# Nanobody design against a GCN4–inner membrane protein fusion

A surface rich in glycine and small polar residues gives a binder few large side chains to grip, and any polar group buried there needs a partner to replace the water it loses. That is the problem at this site, a patch of strands and loops in a fusion of general control protein GCN4 with a putative bacterial inner membrane protein.

Target sequence: MKQIEDKIEEILSKIYHIENEIARIKKLIYSLSQSVADRLGGGASVNSDGTVNAPLYEVGTGIYNNVGSALSALNTSMKQIEDKIEEILSKIYHIENEIARIKKLI

Starting nanobody (VHH): QVQLVESGGGLVQPGRSLRLSCAASGYTLGDYQTAWYRQAPGKQRELVASINPDGRTAYADSVKGRFTISRDNGKNTVYLQMNSLKPEDTAVYYCNVNAYNYWGQGTQVTVSS

The two are predicted to dock like this:
């Protein structure tokens, strides 16, 4: 009986030490998660268990919940703008030629 | 074990309504951000709507005014009310809980005359 009681006390002491270490680690995880949420912006937040809710980014008419997809959407929009500029320049060149032709008729 | 089950899809005519459900088990859905995504054939998956733990919502411009995301914490379920459906809304709809990166199998919505 006494040897079992002594072992139980030893186990309880180890449990208290482990619980304190777990509490310390949880605080570190929460602090790290808050730093991540702050750097992401876009309304990113930290849940009570230390997980991070996704940000919300608006690109054109779309919404995105990660940096990779938001950057990809921006890149696609930039390429579409470049293509549209080339199309517009081609149309301007055609219009200039038509104006020149009409001027010769006057 | 975390599970997400989508339901409520179907074939409907343009201008009609559907309500999608995302039932969660293995966690408390109201503690995390939940989002609805859709993927049409030959297109990338797109974010449609989201709801935060505090109840704030966000919508893609293509669905604003027609779709409403909501949550029933008592049933551990998130809904997507889809009104004034258009052929362009045809897709497989998925719910996602980004904190766990879990996805359901999806529910098909087809809008055709």
């Amino acid at each position: 009986m006494k040897q079992i009681e002594d072992k139980i006390e030893e186990i309880l002491s180890k449990i208290y030490h482990i619980e304190n270490e777990i509490a310390r680690i949880k605080k570190l995880i929460y602090s790290l998660s808050q730093s991540v949420a702050d750097r992401l912006g876009g309304g990113a937040s930290v849940n009570s268990d230390g997980t991070v809710n996704a940000p919300l980014y608006e690109v054109g008419t779309g919404i995105y919940n990660n940096v990779g997809s938001a950057l990809s959407a921006l890149n696609t929009s930039m390429k579409q703008i470049e293509d549209k500029i080339e199309e517009i320049l081609s149309k301007i060149y055609h219009i200039e030629n038509e104006i020149a032709r009409i001027k010769k008729l006057i | 074990q975390v599970q997400l089950v989508e339901s409520g899809g179907g074939l409907v005519q343009p201008g009609r309504s559907l309500r999608l459900s995302c039932a969660a088990s293995g966690y408390t859905l109201g503690d995390y951000q939940t989002a609805w995504y859709r993927q049409a054939p030959g297109k990338q998956r797109e974010l449609v709507a989201s709801i935060n733990p505090d109840g704030r919502t966000a919508y893609a411009d293509s669905v604003k005014g027609r779709f409403t995301i909501s949550r029933d914490n008592g049933k551990n379920t998130v809904y997507l009310q889809m009104n004034s459906l258009k052929p362009e809304d045809t897709a497989v709809y998925y719910c996602n809980v980004n904190a766990y990166n879990y996805w359901g199998q999806g529910t098909q919505v087809t809008v055709s005359s």

All structures and binding outcomes here are predictions from modelled interfaces, not measurements. Numbering is sequential along each chain and follows no antibody scheme. Substitutions are always in the nanobody, and each step is compared with the parent, the best design so far.

## 1. Y32V

Valine replaces the aromatic Y32 in CDR1. The model cannot place the starting nanobody reliably, so the tyrosine has no assignable contacts. Predicted binding is weaker, and the variant's position is just as uncertain.

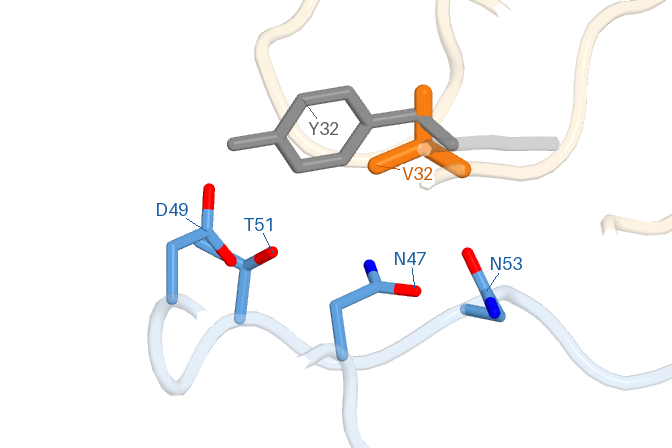
Y32V near target N47, D49, T51 and N53, with the old side chain gray, the new one orange and target residues blue. Here and below, any dashes link polar atoms that lie close in one sampled model; the text goes by what most predictions agree on, which may be fewer bonds.

## 2. Y32I/N98S

Isoleucine at 32 comes with a shorter polar residue in place of CDR3's N98, whose partners are also unknown. The pair is predicted to bind worse. No dependable interface emerges to explain why.

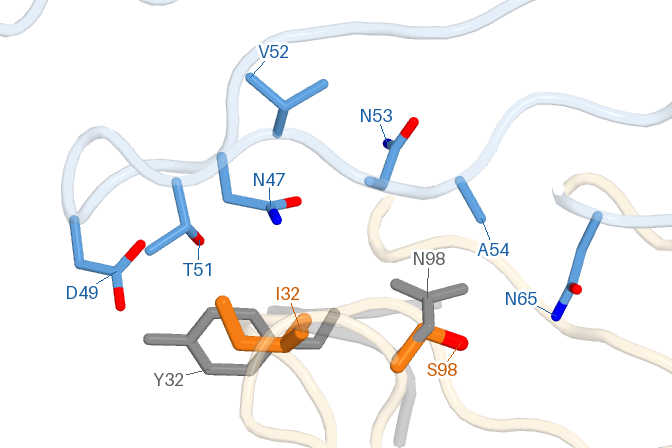
Y32I/N98S with target N47, D49, T51–A54 and N65.

## 3. Y32F/N98D

At the same two positions, the tyrosine loses its hydroxyl and the asparagine becomes an acid. This is expected to reduce affinity, and the binding mode stays unresolved.

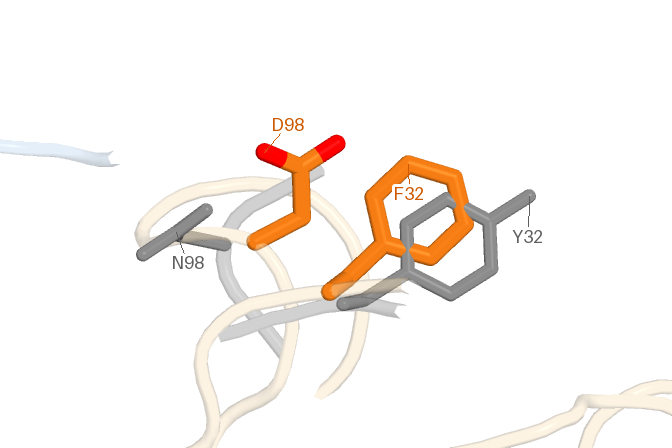
Y32F/N98D, with the old binder laid onto the new pose and no target residue close enough to draw.

## 4. Y32M/Q33Y

CDR1 gains a flexible methionine at 32 and a ring in place of Q33, which likewise has no established partner. By the model, the variant is less likely to bind. Its placement is too doubtful to suggest a cause.

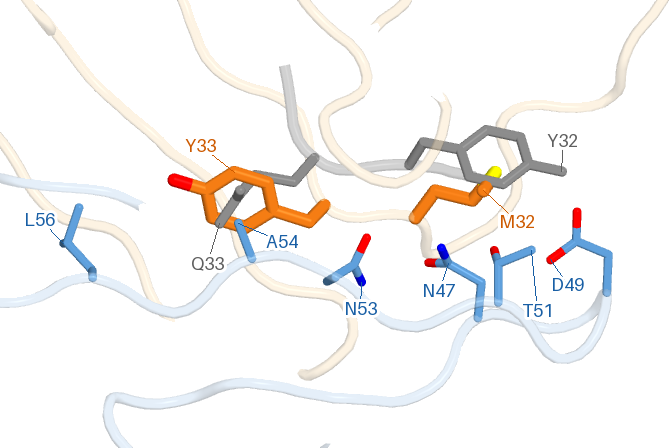
Y32M/Q33Y with target N47, D49, T51, N53, A54 and L56.

## 5. D31L/A58L

Leucines replace D31 in CDR1 and A58 in CDR2, neither with known contacts. Predicted binding weakens. The added hydrophobic bulk brings no settled interface, and the starting design remains the parent.

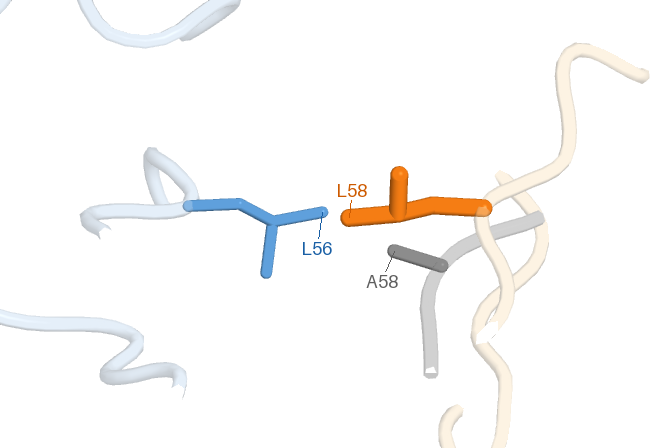
A58L beside target L56.

## 6. S50D/Y100H

S50 in CDR2 becomes an acid and Y100 in CDR3 a smaller, more polar ring, again without known contacts to lose. The pair is expected to enhance affinity and becomes the parent.

The model now gives a credible complex. D50 hydrogen-bonds to target N65, while H100 hydrogen-bonds to target D49 and rests against target T51. A carboxylate suits an amide's NH₂, and an imidazole can donate to an acid, so either substitution or both could be responsible.

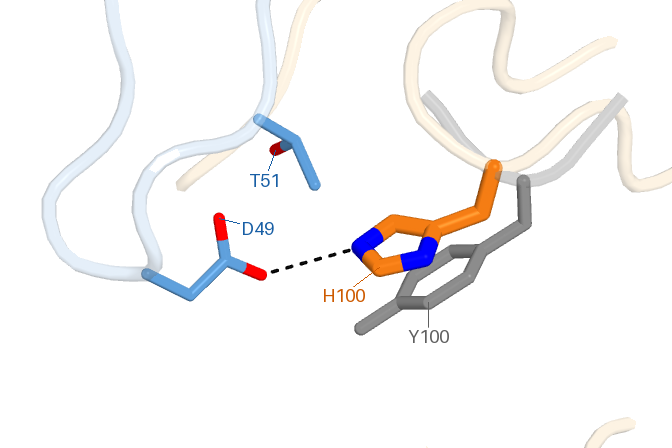
Y100H with target D49 and T51.

## 7. Y32N/A58M

In the new parent, Y32 lies against target N47 and D49 and hydrogen-bonds to the latter, while A58 touches target L56. Changing them to asparagine and methionine makes predicted binding much weaker. The defined pose disappears, possibly through loss of the ring, crowding at 58, or both.

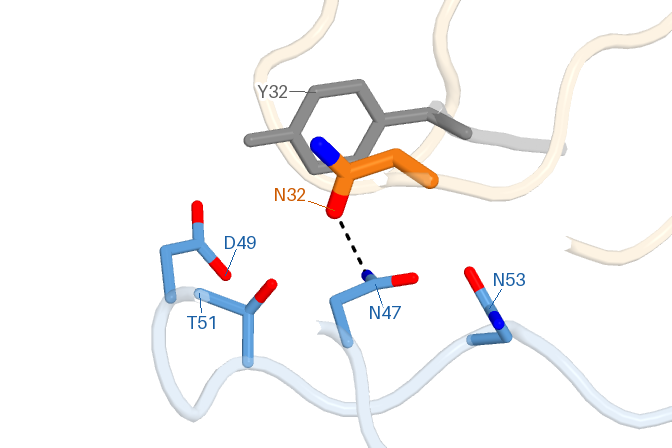
Y32N with target N47, D49, T51 and N53.

## 8. Y32I

Isoleucine alone replaces the tyrosine that covers target N47 and D49. The variant is far less likely to bind, by the model, and cannot be positioned reliably. Hydrophobicity seems insufficient here: a branched chain probably cannot cover these polar residues as a flat ring does.

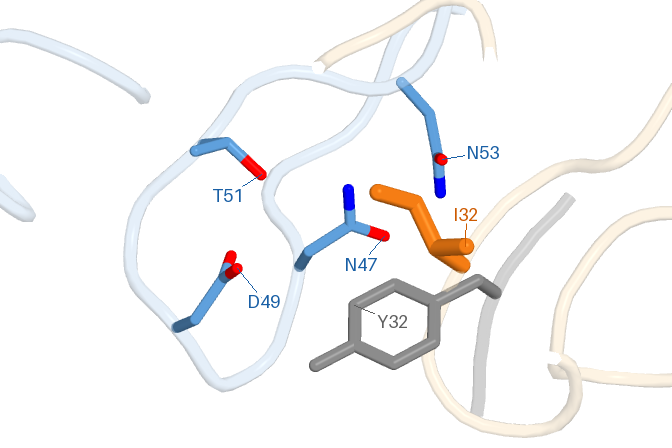
Y32I with target N47, D49, T51 and N53.

## 9. N52R

N52 in CDR2, which has no consistent contact with the target, becomes arginine. This design is predicted to bind better and is carried forward.

R52 hydrogen-bonds to the backbone of target A54, and D50 now also lies against target L56. Arginine's length probably lets it reach a carbonyl that asparagine does not.

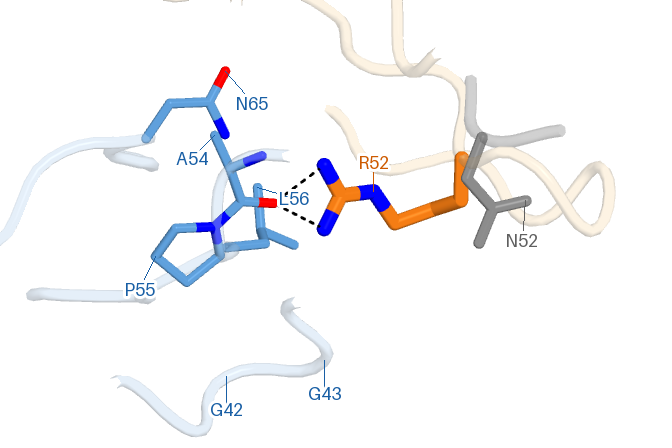
N52R with target G42, G43, A54–L56 and N65.

## 10. Q33R

Q33 sits against target N53, bonds to it through the backbone and also hydrogen-bonds to target N65. Arginine here is expected to reduce affinity sharply. The model no longer settles on a pose, which suggests that a longer, charged side chain fits poorly between these amides.

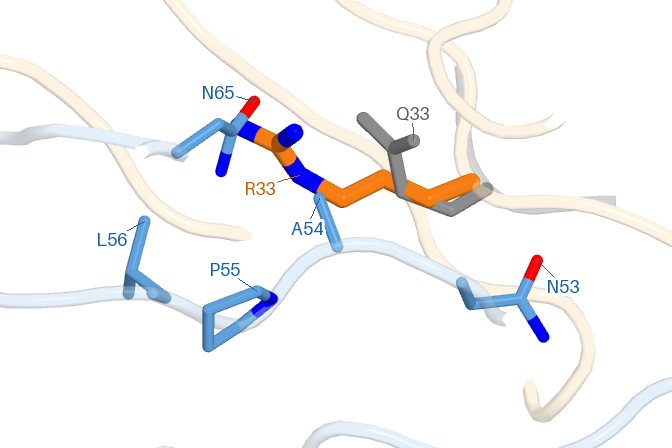
Q33R laid onto the earlier design's pose, with target N53–L56 and N65.

## 11. Y32F/N98S

Phenylalanine removes the hydroxyl from Y32, which bonds to target D49, and serine shortens N98, which touches target A54. Predicted binding is stronger, and both substitutions enter the parent.

F32 still covers target N47 and D49, so the tyrosine's hydrogen bond appears dispensable. S98 keeps the contact with target A54 and adds a hydrogen bond to its backbone. Each substitution also appears in a losing pair (steps 2 and 3), but with different partners and in a poorly placed parent. Neither can take sole credit here.

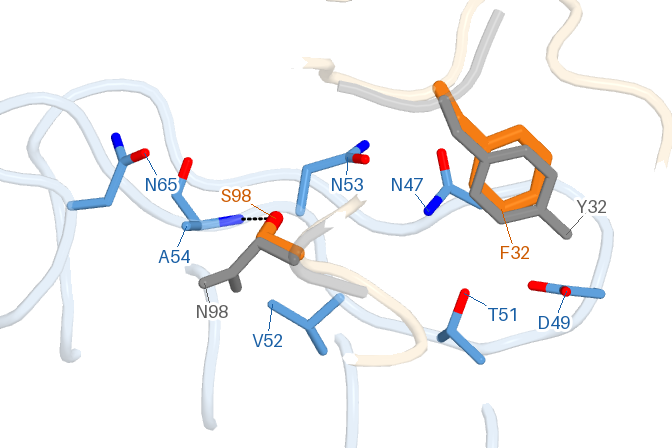
Y32F/N98S with target N47, D49, T51–A54 and N65.

## 12. F32S/R52A

Small residues replace F32, which covers target N47 and D49, and R52, which in this parent bonds to the backbone of target G43 as well as A54. The variant is predicted to bind far worse.

S32 hydrogen-bonds to target N53 and Q33 to the target A54 backbone, but A52 makes no lasting contact and S98 no longer nestles against that alanine. The new bonds apparently cannot make up for the lost ring and arginine.

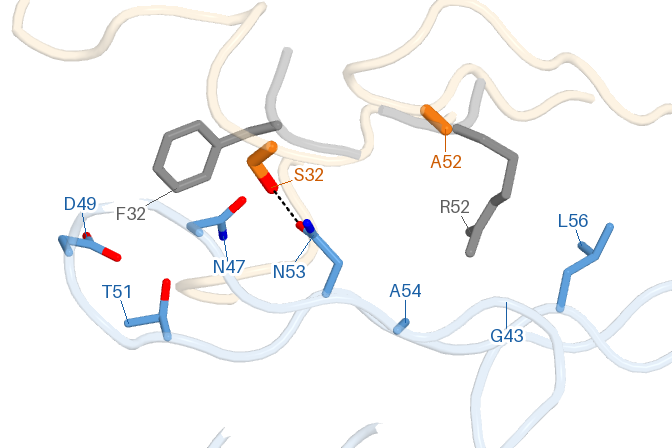
F32S/R52A with target G43, N47, D49, T51, N53, A54 and L56.

## 13. R52N/R56K

R52, bonded to the target backbone at G43 and A54, reverts to asparagine, while CDR2's R56, which has no regular partner, becomes lysine. Expected affinity drops steeply, and the pose becomes uncertain. Losing R52 probably contributes, but earlier designs hold a pose with N52, so it may not be the whole cause.

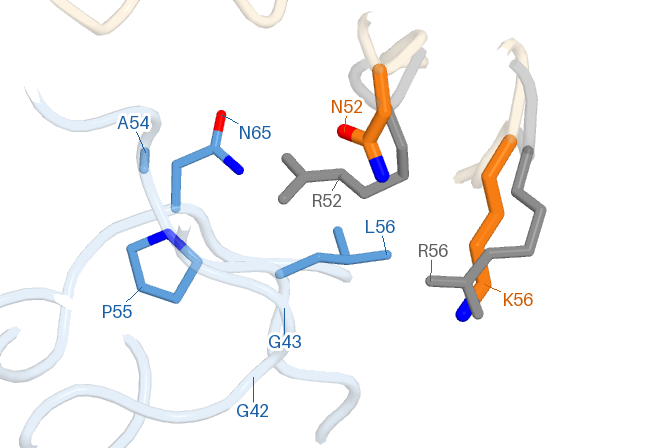
R52N/R56K laid onto the earlier design's pose, with target G42, G43, A54–L56 and N65.

## 14. P53K

The nanobody's P53, in CDR2, only grazes target S45 and N53. With lysine there, predicted binding is essentially unchanged, and the parent is kept. K53 also brushes target V46 and N47 but makes no firm contact, as might be expected at the rim of an interface.

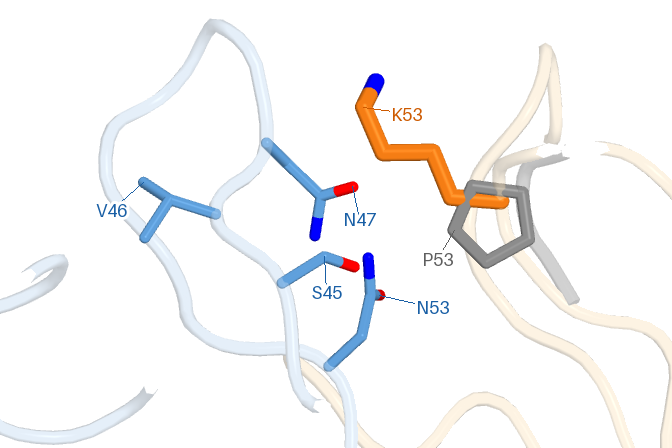
P53K with target S45, V46, N47 and N53.

## 15. F32G/R52Y

Glycine removes the ring over target N47 and D49, and tyrosine replaces the arginine bonded to target G43 and A54. The model rates this variant less likely to bind.

G32 only skims target N47 and N53. Y52 leans on target N53 and keeps a bond to the A54 backbone, while Q33 and R56 gain bonds to the target backbone at A54 and G43, respectively. However, framework Y37 loses its bond to target N65, and D50 and S98 lose their packing against target L56 and A54. Retaining the backbone bonds may be why the loss is smaller than in step 12.

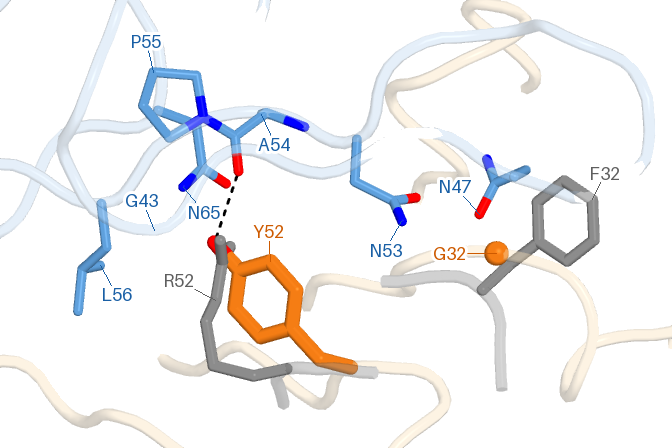
F32G/R52Y with target G43, N47, N53–L56 and N65.

## 16. D50S/S98N

Two positions revert: D50, which touches target L56 and bonds to N65, and S98, which touches target A54 and bonds to its backbone. Predicted binding is much weaker.

S50 loses the bond and hardly reaches target L56, whereas N98 keeps both interactions with target A54, and R52 gains packing against target G43. This points to the aspartate as the larger loss, although the two are not tested separately.

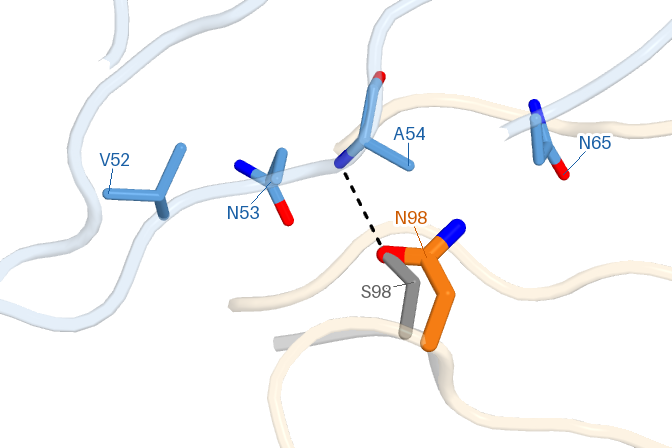
S98N with target V52–A54 and N65.

## 17. R52K/A99V

Lysine replaces the arginine bonded to target G43 and A54, and valine enlarges CDR3's A99, which lightly contacts target N47 and T51–N53. The pair is predicted to bind much worse and has no reliable pose. Lysine may fail to bridge the carbonyls as a guanidinium can, or valine may crowd the target strand.

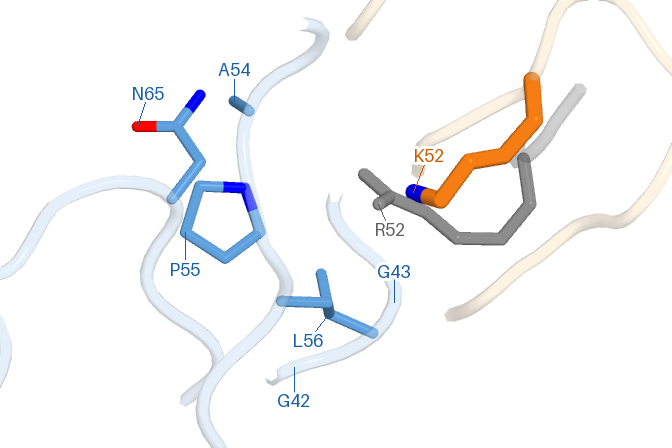
R52K with target G42, G43, A54–L56 and N65.

## The resulting design and the target's preferences

The best design is that of step 11, carrying Y32F/S50D/N52R/N98S/Y100H. It is predicted to bind far better than the start, with moderate confidence in the modelled interface.

Final sequence: QVQLVESGGGLVQPGRSLRLSCAASGYTLGDFQTAWYRQAPGKQRELVADIRPDGRTAYADSVKGRFTISRDNGKNTVYLQMNSLKPEDTAVYYCNVSAHNYWGQGTQVTVSS

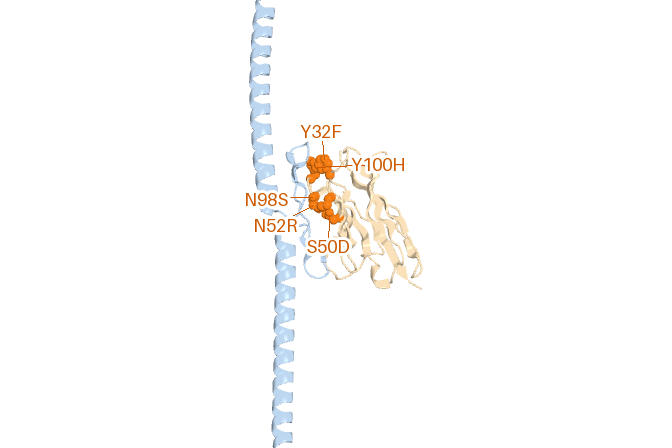
The final complex, with the target pale blue, the binder pale orange and side chains that differ from the start as orange spheres.

The predictions favor an aromatic ring at nanobody position 32 over target N47 and D49, and glutamine at 33 against target N53. They favor a long hydrogen-bond donor at 52, with arginine the best tried, to reach the target backbone at G43 and A54. The other preferences come from paired substitutions: aspartate at 50 for target N65 and L56, serine at 98 for target A54, and histidine at 100 for target D49.

Unchanged residues complete the interface. A58 touches target L56, and in the framework, Y37 bonds to target N65, L47 lies against target I63–N65, and D61 contacts target T61 with a backbone-to-backbone hydrogen bond. Nanobody position 53 tolerates lysine without predicted gain.

The predictions argue against non-aromatic residues at 32, arginine at 33 and giving up R52. Larger side chains at 58 and 99 also appear only in losing designs, though always alongside another substitution.